A binder for this site on the DUF465 domain-containing protein from an Acidobacteriota bacterium faces a mixed chemical problem. The site is helical, with leucines and an isoleucine set among glutamates, lysines and an arginine, so a partner has to cover oily side chains while accommodating the charges around them. The binder here is a nanobody. All the complexes are modeled and all the binding outcomes predicted, with nothing measured.

Target sequence: MAVDTESIEALFPKNGELRELSVEHHKLDERLEELTKRHFLSKPEQVEQTNLKKLKLKIKDRIESIVREHRSDTVASGE

Starting nanobody sequence: QVQLVESGGGSVQAGGSLRLSCAASGNTRFIYGMGWFRQAPGKEREGVAALSTNSGTTYYADSVKGRFTVSLDNAKNTVYLQMNSLKPEDTALYYCAASRSLNTRGLLEEGAYDYWGQGTQVTVSA

Here is the predicted structure of the unmutated complex.
């Protein structure tokens, strides 16, 4: 499930963890973009790229979980 | 948000060894660099050893290369400084530091760090 930026930002006032995750996700994107632009990566840079991709995925999964939890809380409250 | 607590300092004779530990607690998942600094009385604080938590790359000041080893235990969120062949010149208050920056250049520079421990004293007698 894809969660768009506008939907996530709407939750920032209510969820400090979500704001932090979004900031870190952006930082990881910037660093990964820098590594992708390089013609050649050293072995430590290859390790970094792999680890940052894994971390980015974990952050995405956590963001989606938080958004999904927010939707579930709203439905449960309405019931 | 991140707290750093050093331990393992003490007094040893020249030629001896010590192992410093720095336990990190709090929101540590976005710590991308960790390092050790030291300050002798009347001197500027200087970088000693550091590592990137994402690449595993290590950095050392020239004065300690071959004698000190920095390492990380991710399971314990603890960074270590193994100090061998200690000299009286190594006498200082040793600080642990942690960085939220993904730019690992300059991890031996104070400016790279966002969180600092209170320090642990290392004294090396002749």
């Amino acid at each position: 499930m894809a969660v768009d930026t506008e939907s996530i930002e709407a939750l920032f006032p209510k969820n400090g963890e979500l704001r932090e995750l979004s900031v870190e996700h952006h930082k990881l994107d910037e660093r990964l973009e820098e590594l992708t632009k390089r013609h050649f990566l050293s072995k430590p840079e290859q390790v970094e790229q792999t680890n940052l991709k894994k971390l980015k995925l974990k952050i995405k999964d956590r963001i989606e979980s938080i958004v999904r939890e927010h939707r579930s809380d709203t439905v449960a409250s309405g019931e | 948000q991140v707290q750093l607590v050093e331990s393992g300092g003490g007094s040893v004779q020249a030629g001896g060894s010590l192992r410093l530990s720095c336990a990190a607690s709090g929101n540590t998942r976005f710590i991308y660099g960790m390092g050790w600094f030291r300050q002798a009385p009347g001197k500027e604080r200087e970088g000693v050893a550091a590592l990137s938590t994402n690449s595993g790359t290590t950095y050392y000041a020239d004065s300690v290369k071959g004698r000190f080893t920095v390492s990380l235990d991710n399971a314990k969120n603890t960074v270590y400084l193994q100090m061998n062949s200690l000299k009286p010149e190594d006498t200082a208050l040793y600080y642990c530091a942690a960085s939220r920056s993904l730019n690992t250049r300059g991890l031996l520079e104070e400016g790279a760090y966002d969180y600092w421990g209170q320090g642990t004293q290392v004294t090396v007698s002749a």

Numbering is sequential along each chain and follows no antibody scheme. In the starting model, the nanobody's CDR1 loop hydrogen-bonds to target E20 through N27 and makes further contacts through R29, F30 and Y32. CDR2 contributes N54 and S55, and CDR3 contributes R100 and L102. Each design makes one replacement in the running best and is compared with it.

The first design makes L102K in CDR3, where the leucine rests against target K27, L28, R31 and L52. The variant is predicted to bind the target far worse. The model cannot place it reliably, but a likely reason is that lysine brings a positive charge to a spot lined by leucines and other positive side chains. L102 stays.

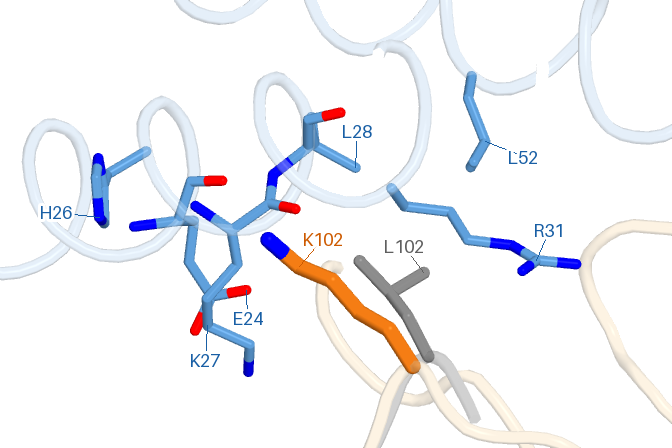
L102K is laid onto the earlier design's pose near target K27, L28, R31 and L52, with the old side chain gray, the new one orange and the target's residues blue. The close-ups each come from a single predicted structure, whose polar contacts are dashed; a bond that most other predictions lack is treated as absent in the text.

R29M replaces a CDR1 arginine that forms a salt bridge with target E17. The binder bearing R29M is predicted to engage the target more tightly than the running best does. Methionine lies against target L55, while binder L102 loses touch with target L52. An exposed salt bridge competes with water and is often worth little, so covering a leucine may be the better bargain. R29M is carried forward.

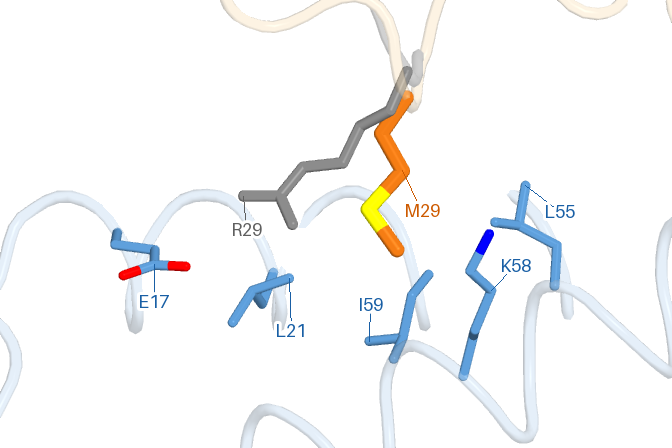
R29M is shown with target E17, L21, L55, K58 and I59.

Y32N changes the CDR1 tyrosine, which now hydrogen-bonds to target E24 and touches target L28 and L55. The predicted verdict is that binding worsens. No dependable bound arrangement emerges. Asparagine can form hydrogen bonds, but it probably lacks the reach and the broad ring to serve the glutamate and the leucines together. Y32 is kept.

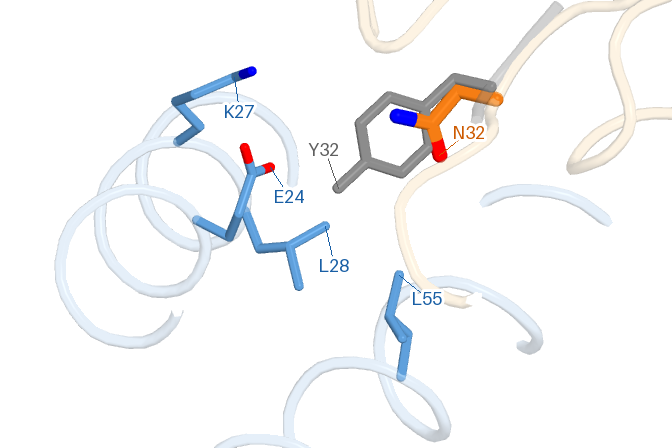
Y32N is shown with target E24, K27, L28 and L55.

Nearby in CDR1, F30I replaces a phenylalanine nestled among target E20, L21, E24 and I59. The F30I variant loses a great deal of predicted affinity, and its position on the target is uncertain. Isoleucine is also hydrophobic, but its short, branched shape may fail to fill the space that a flat ring occupies.

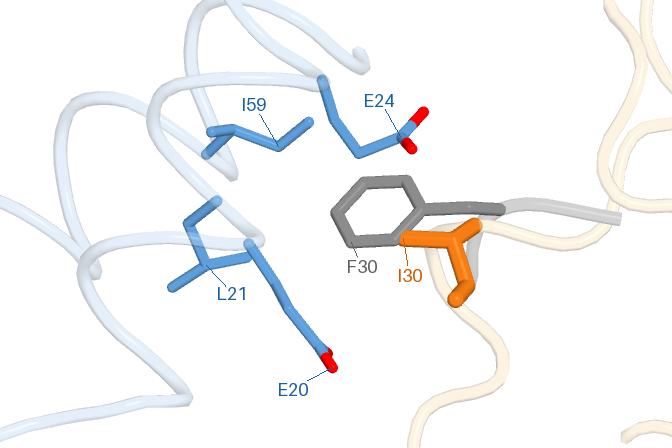
F30I is shown with target E20, L21, E24 and I59.

F30M puts a flexible chain in place of the same ring, beside target L21 and I59. The computed result for binding is a loss relative to the running best, though a smaller one than with isoleucine. The new contacts are again unresolved. Methionine may adapt to the space somewhat better without reproducing an aromatic face. F30 remains.

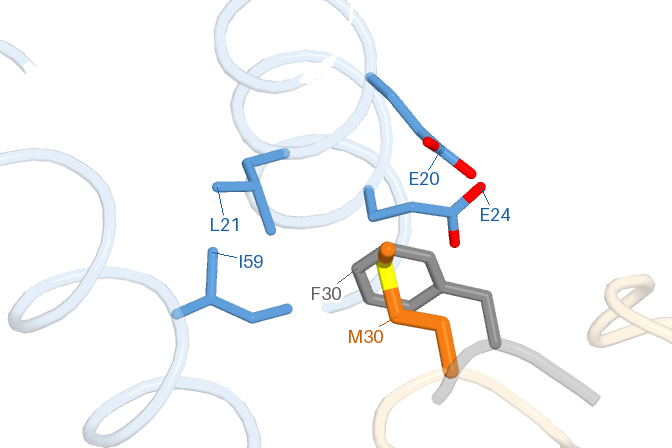
F30M is shown with target E20, L21, E24 and I59.

L102A trims the CDR3 leucine, which in the running best touches target K27 and L28. The predicted effect on binding is strongly unfavorable, with no trustworthy model of the complex. Alanine adds no charge, so this result and that of lysine together suggest that the position needs nonpolar bulk. Leucine is retained.

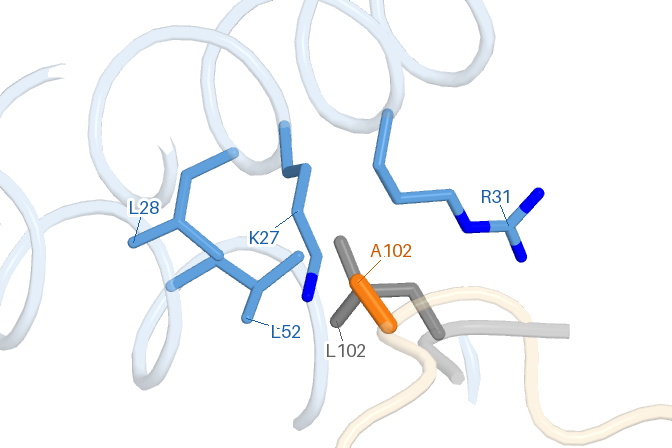
L102A is shown with target K27, L28, R31 and L52.

Y32D returns to the tyrosine that spans target E24, L28 and L55. This variant is expected to bind far worse, and it has no well-defined placement. Like asparagine, aspartate gives up the ring. It would also put a negative charge near target E24, which may explain the larger loss. The tyrosine stays.

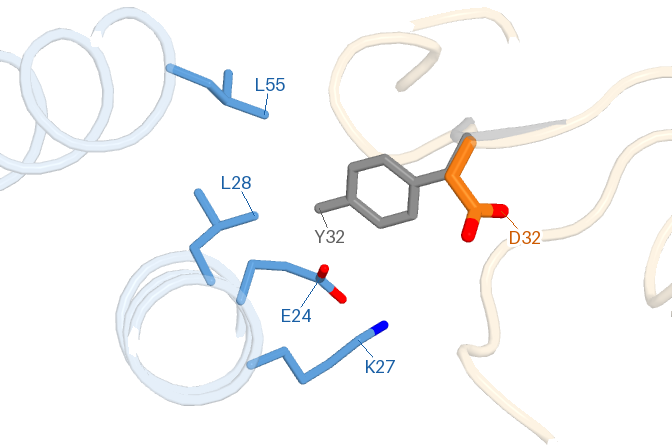
Y32D is laid onto the earlier design's pose beside target E24, K27, L28 and L55.

T53I alters a CDR2 threonine that has no consistent contact with the target. The binder bearing T53I is modeled as engaging more tightly than the running best. Isoleucine makes no lasting contact either, but its neighbor, binder N54, gains a backbone-to-backbone hydrogen bond with target E48 and settles against target N51. The benefit may therefore be indirect, arising from how the loop sits. T53I joins R29M in the running best.

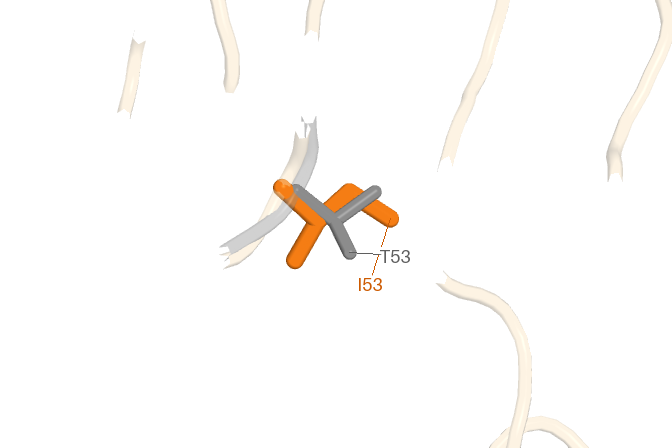
T53I is shown with no target residue close enough to be drawn.

S55T adds a methyl group to the CDR2 serine that sits against target P44. The computed verdict is weaker binding. Threonine touches target E48 as well as P44, but binder N54 comes away from target N51, and binder M29 loses a contact that it has with target K58 in the running best. Making room for the methyl group may shift the binder at the expense of other contacts. S55 is kept.

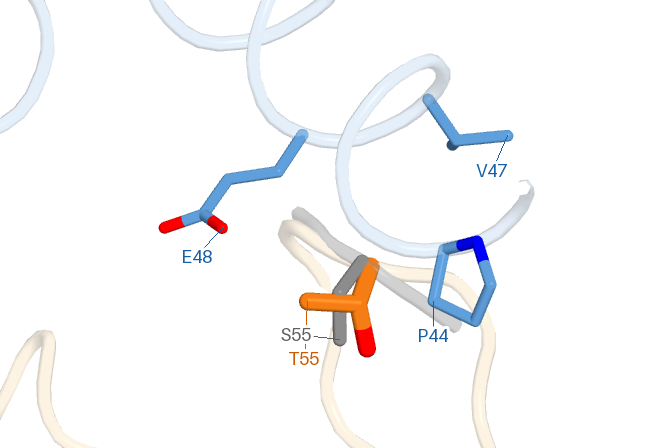
S55T is shown with target P44, V47 and E48.

S55L swaps the same serine beside target P44 for a larger, wholly nonpolar side chain. The variant's predicted affinity falls sharply. The leucine reaches target P44 and E48, and binder I53 gains a backbone hydrogen bond to target N51. However, binder N54 no longer presses against target N51 and L52, and binder R100 loses its backbone hydrogen bond to target K27. Extra bulk again seems to disturb the wider interface, and the design is set aside.

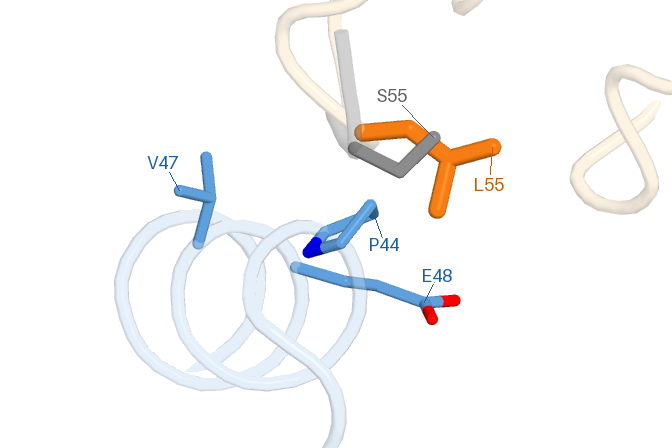
S55L is shown with target P44, V47 and E48.

F30L revisits the ring that contacts target E20, L21, E24 and I59. For predicted binding, the result is a large loss relative to the running best. Leucine still touches target E20, E24 and I59 but misses L21. Elsewhere, binder Y32 parts from target L28, binder N54 stops resting on target N51, and binder R100 loses its salt bridge to target E24. Since isoleucine, methionine and leucine all fall short, the ring's size and shape probably matter beyond its hydrophobicity. F30 stays.

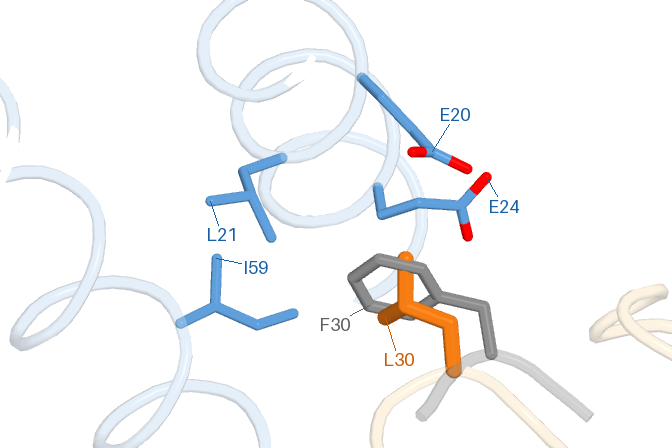
F30L is shown with target E20, L21, E24 and I59.

S55E puts an acidic side chain in place of the serine at target P44. Its expected effect on binding is very unfavorable, and the model settles on no reliable arrangement. Glutamate is larger than serine, as threonine and leucine are, and may also be repelled by target E48. Serine remains.

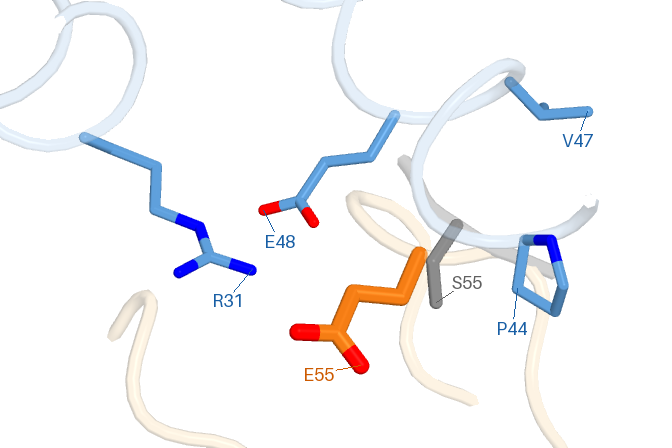
S55E is laid onto the earlier design's pose near target R31, P44, V47 and E48.

R100N replaces the CDR3 arginine, which now forms salt bridges with target E20 and E24 and a backbone hydrogen bond to target K27. The R100N variant is predicted to bind far worse. The backbone bond survives, but the salt bridges vanish, as does the packing of binder Y32 against target L28 and of binder N54 against target N51. A short, neutral side chain presumably cannot stand in for a long, positive one at these glutamates. R100 is retained.

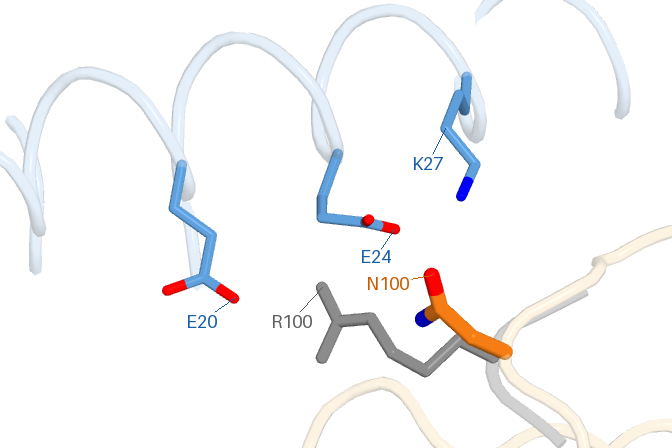
R100N is shown with target E20, E24 and K27.

R100Y exchanges that same partner of target E20 and E24 for an aromatic residue. The binder bearing R100Y is expected to engage the target much less tightly than the running best does. Its contacts cannot be assigned with confidence. Tyrosine is large but uncharged, which supports the inference that size alone does not replace arginine's charge. The running best is unchanged.

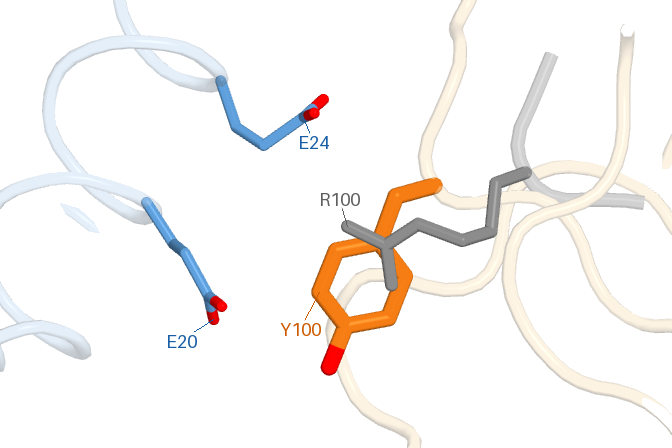
R100Y is shown with target E20 and E24.

N54L changes the CDR2 asparagine that lies against target N51 and L52 and has backbone hydrogen bonds with target E48 and N51. The predicted verdict is that binding improves. Leucine keeps the packing and the bond to target N51, although the bond to E48 is gone. No new contact explains the gain. Plausibly, leucine is a better neighbor for target L52 and costs less to remove from water than an amide. N54L is carried forward with R29M and T53I.

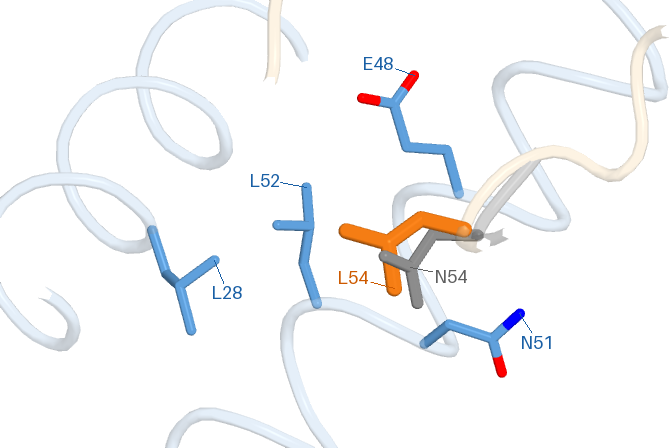
N54L is shown with target L28, E48, N51 and L52.

In this new background, S55Y replaces the serine that still touches target P44. The S55Y variant loses much of its predicted affinity and yields no convincing bound structure. In keeping with the other replacements here, tyrosine is probably too large for the space. S55 stays.

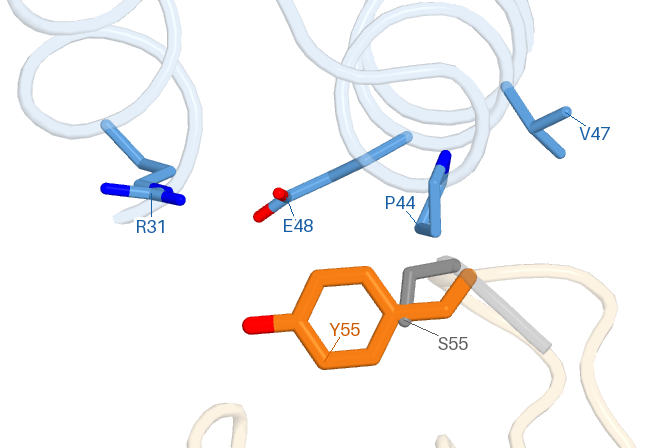
S55Y is shown with target R31, P44, V47 and E48.

N103D alters a CDR3 asparagine with no persistent target contact. The computed result for binding is approximate parity with the running best. Aspartate likewise finds no stable partner on the target, which may be why the added charge matters little. The replacement is not adopted.

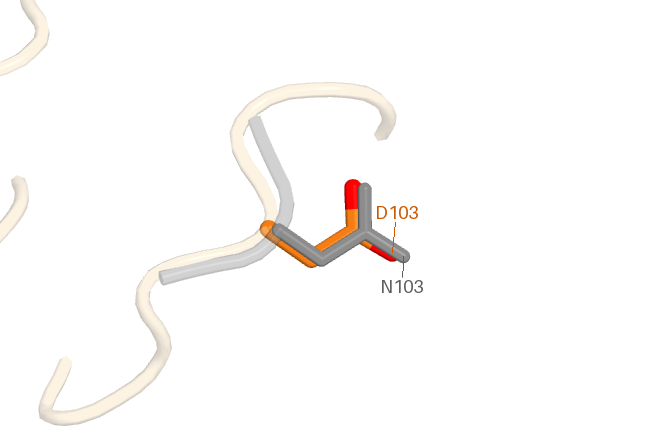
N103D is shown with no target residue near enough to be drawn.

L54I substitutes an isomer for the CDR2 leucine that touches target N51 and L52. The predicted effect on binding is unfavorable. Isoleucine keeps the backbone hydrogen bond to target N51 but now leans on target E48 and L52, while binder Y32 picks up a contact with target L55. Branching closer to the backbone may steer the side chain away from target N51 into a poorer fit. L54 is kept.

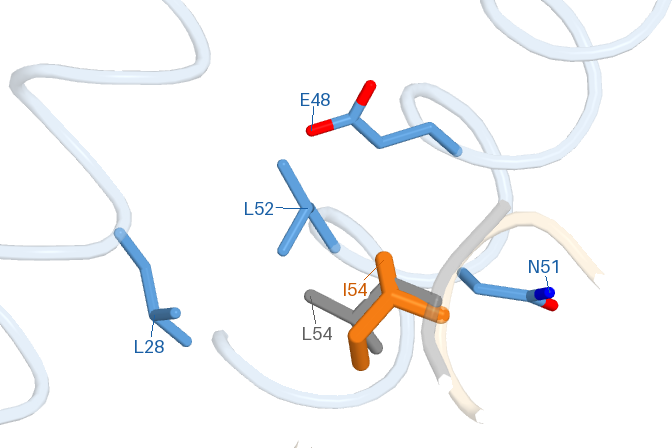
L54I is shown with target L28, E48, N51 and L52.

The best design overall carries R29M, T53I and N54L. It is predicted to bind far better than the starting nanobody, and its interface is modeled with moderate confidence.

Final nanobody sequence: QVQLVESGGGSVQAGGSLRLSCAASGNTMFIYGMGWFRQAPGKEREGVAALSILSGTTYYADSVKGRFTVSLDNAKNTVYLQMNSLKPEDTALYYCAASRSLNTRGLLEEGAYDYWGQGTQVTVSA

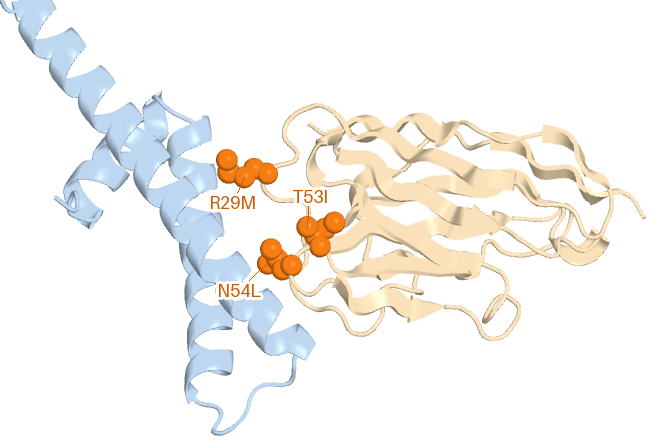
The whole final complex is shown with the target pale blue, the binder pale orange and the side chains that differ from the start as orange spheres.

For this target, the predictions favor well-fitted nonpolar side chains combined with selected polar contacts. In CDR1, that means methionine at 29 against target L55 and K58, phenylalanine at 30 among target E20, L21, E24 and I59, and tyrosine at 32 to reach both target E24 and L28. Binder N27 keeps its hydrogen bond to target E20, though its importance is untested. In CDR3, they favor a long, positive arginine at 100 for target E20 and E24, and leucine at 102 against target K27 and L28. In CDR2, they favor isoleucine at 53, apparently in a supporting role, leucine at 54 against target N51 and L52, and a small serine at 55 beside target P44.

The predictions argue against removing the binder's rings at 30 and 32, neutralizing 100, shrinking or charging 102, moving the branch point at 54, and enlarging 55, even when a larger residue there touches more of the target.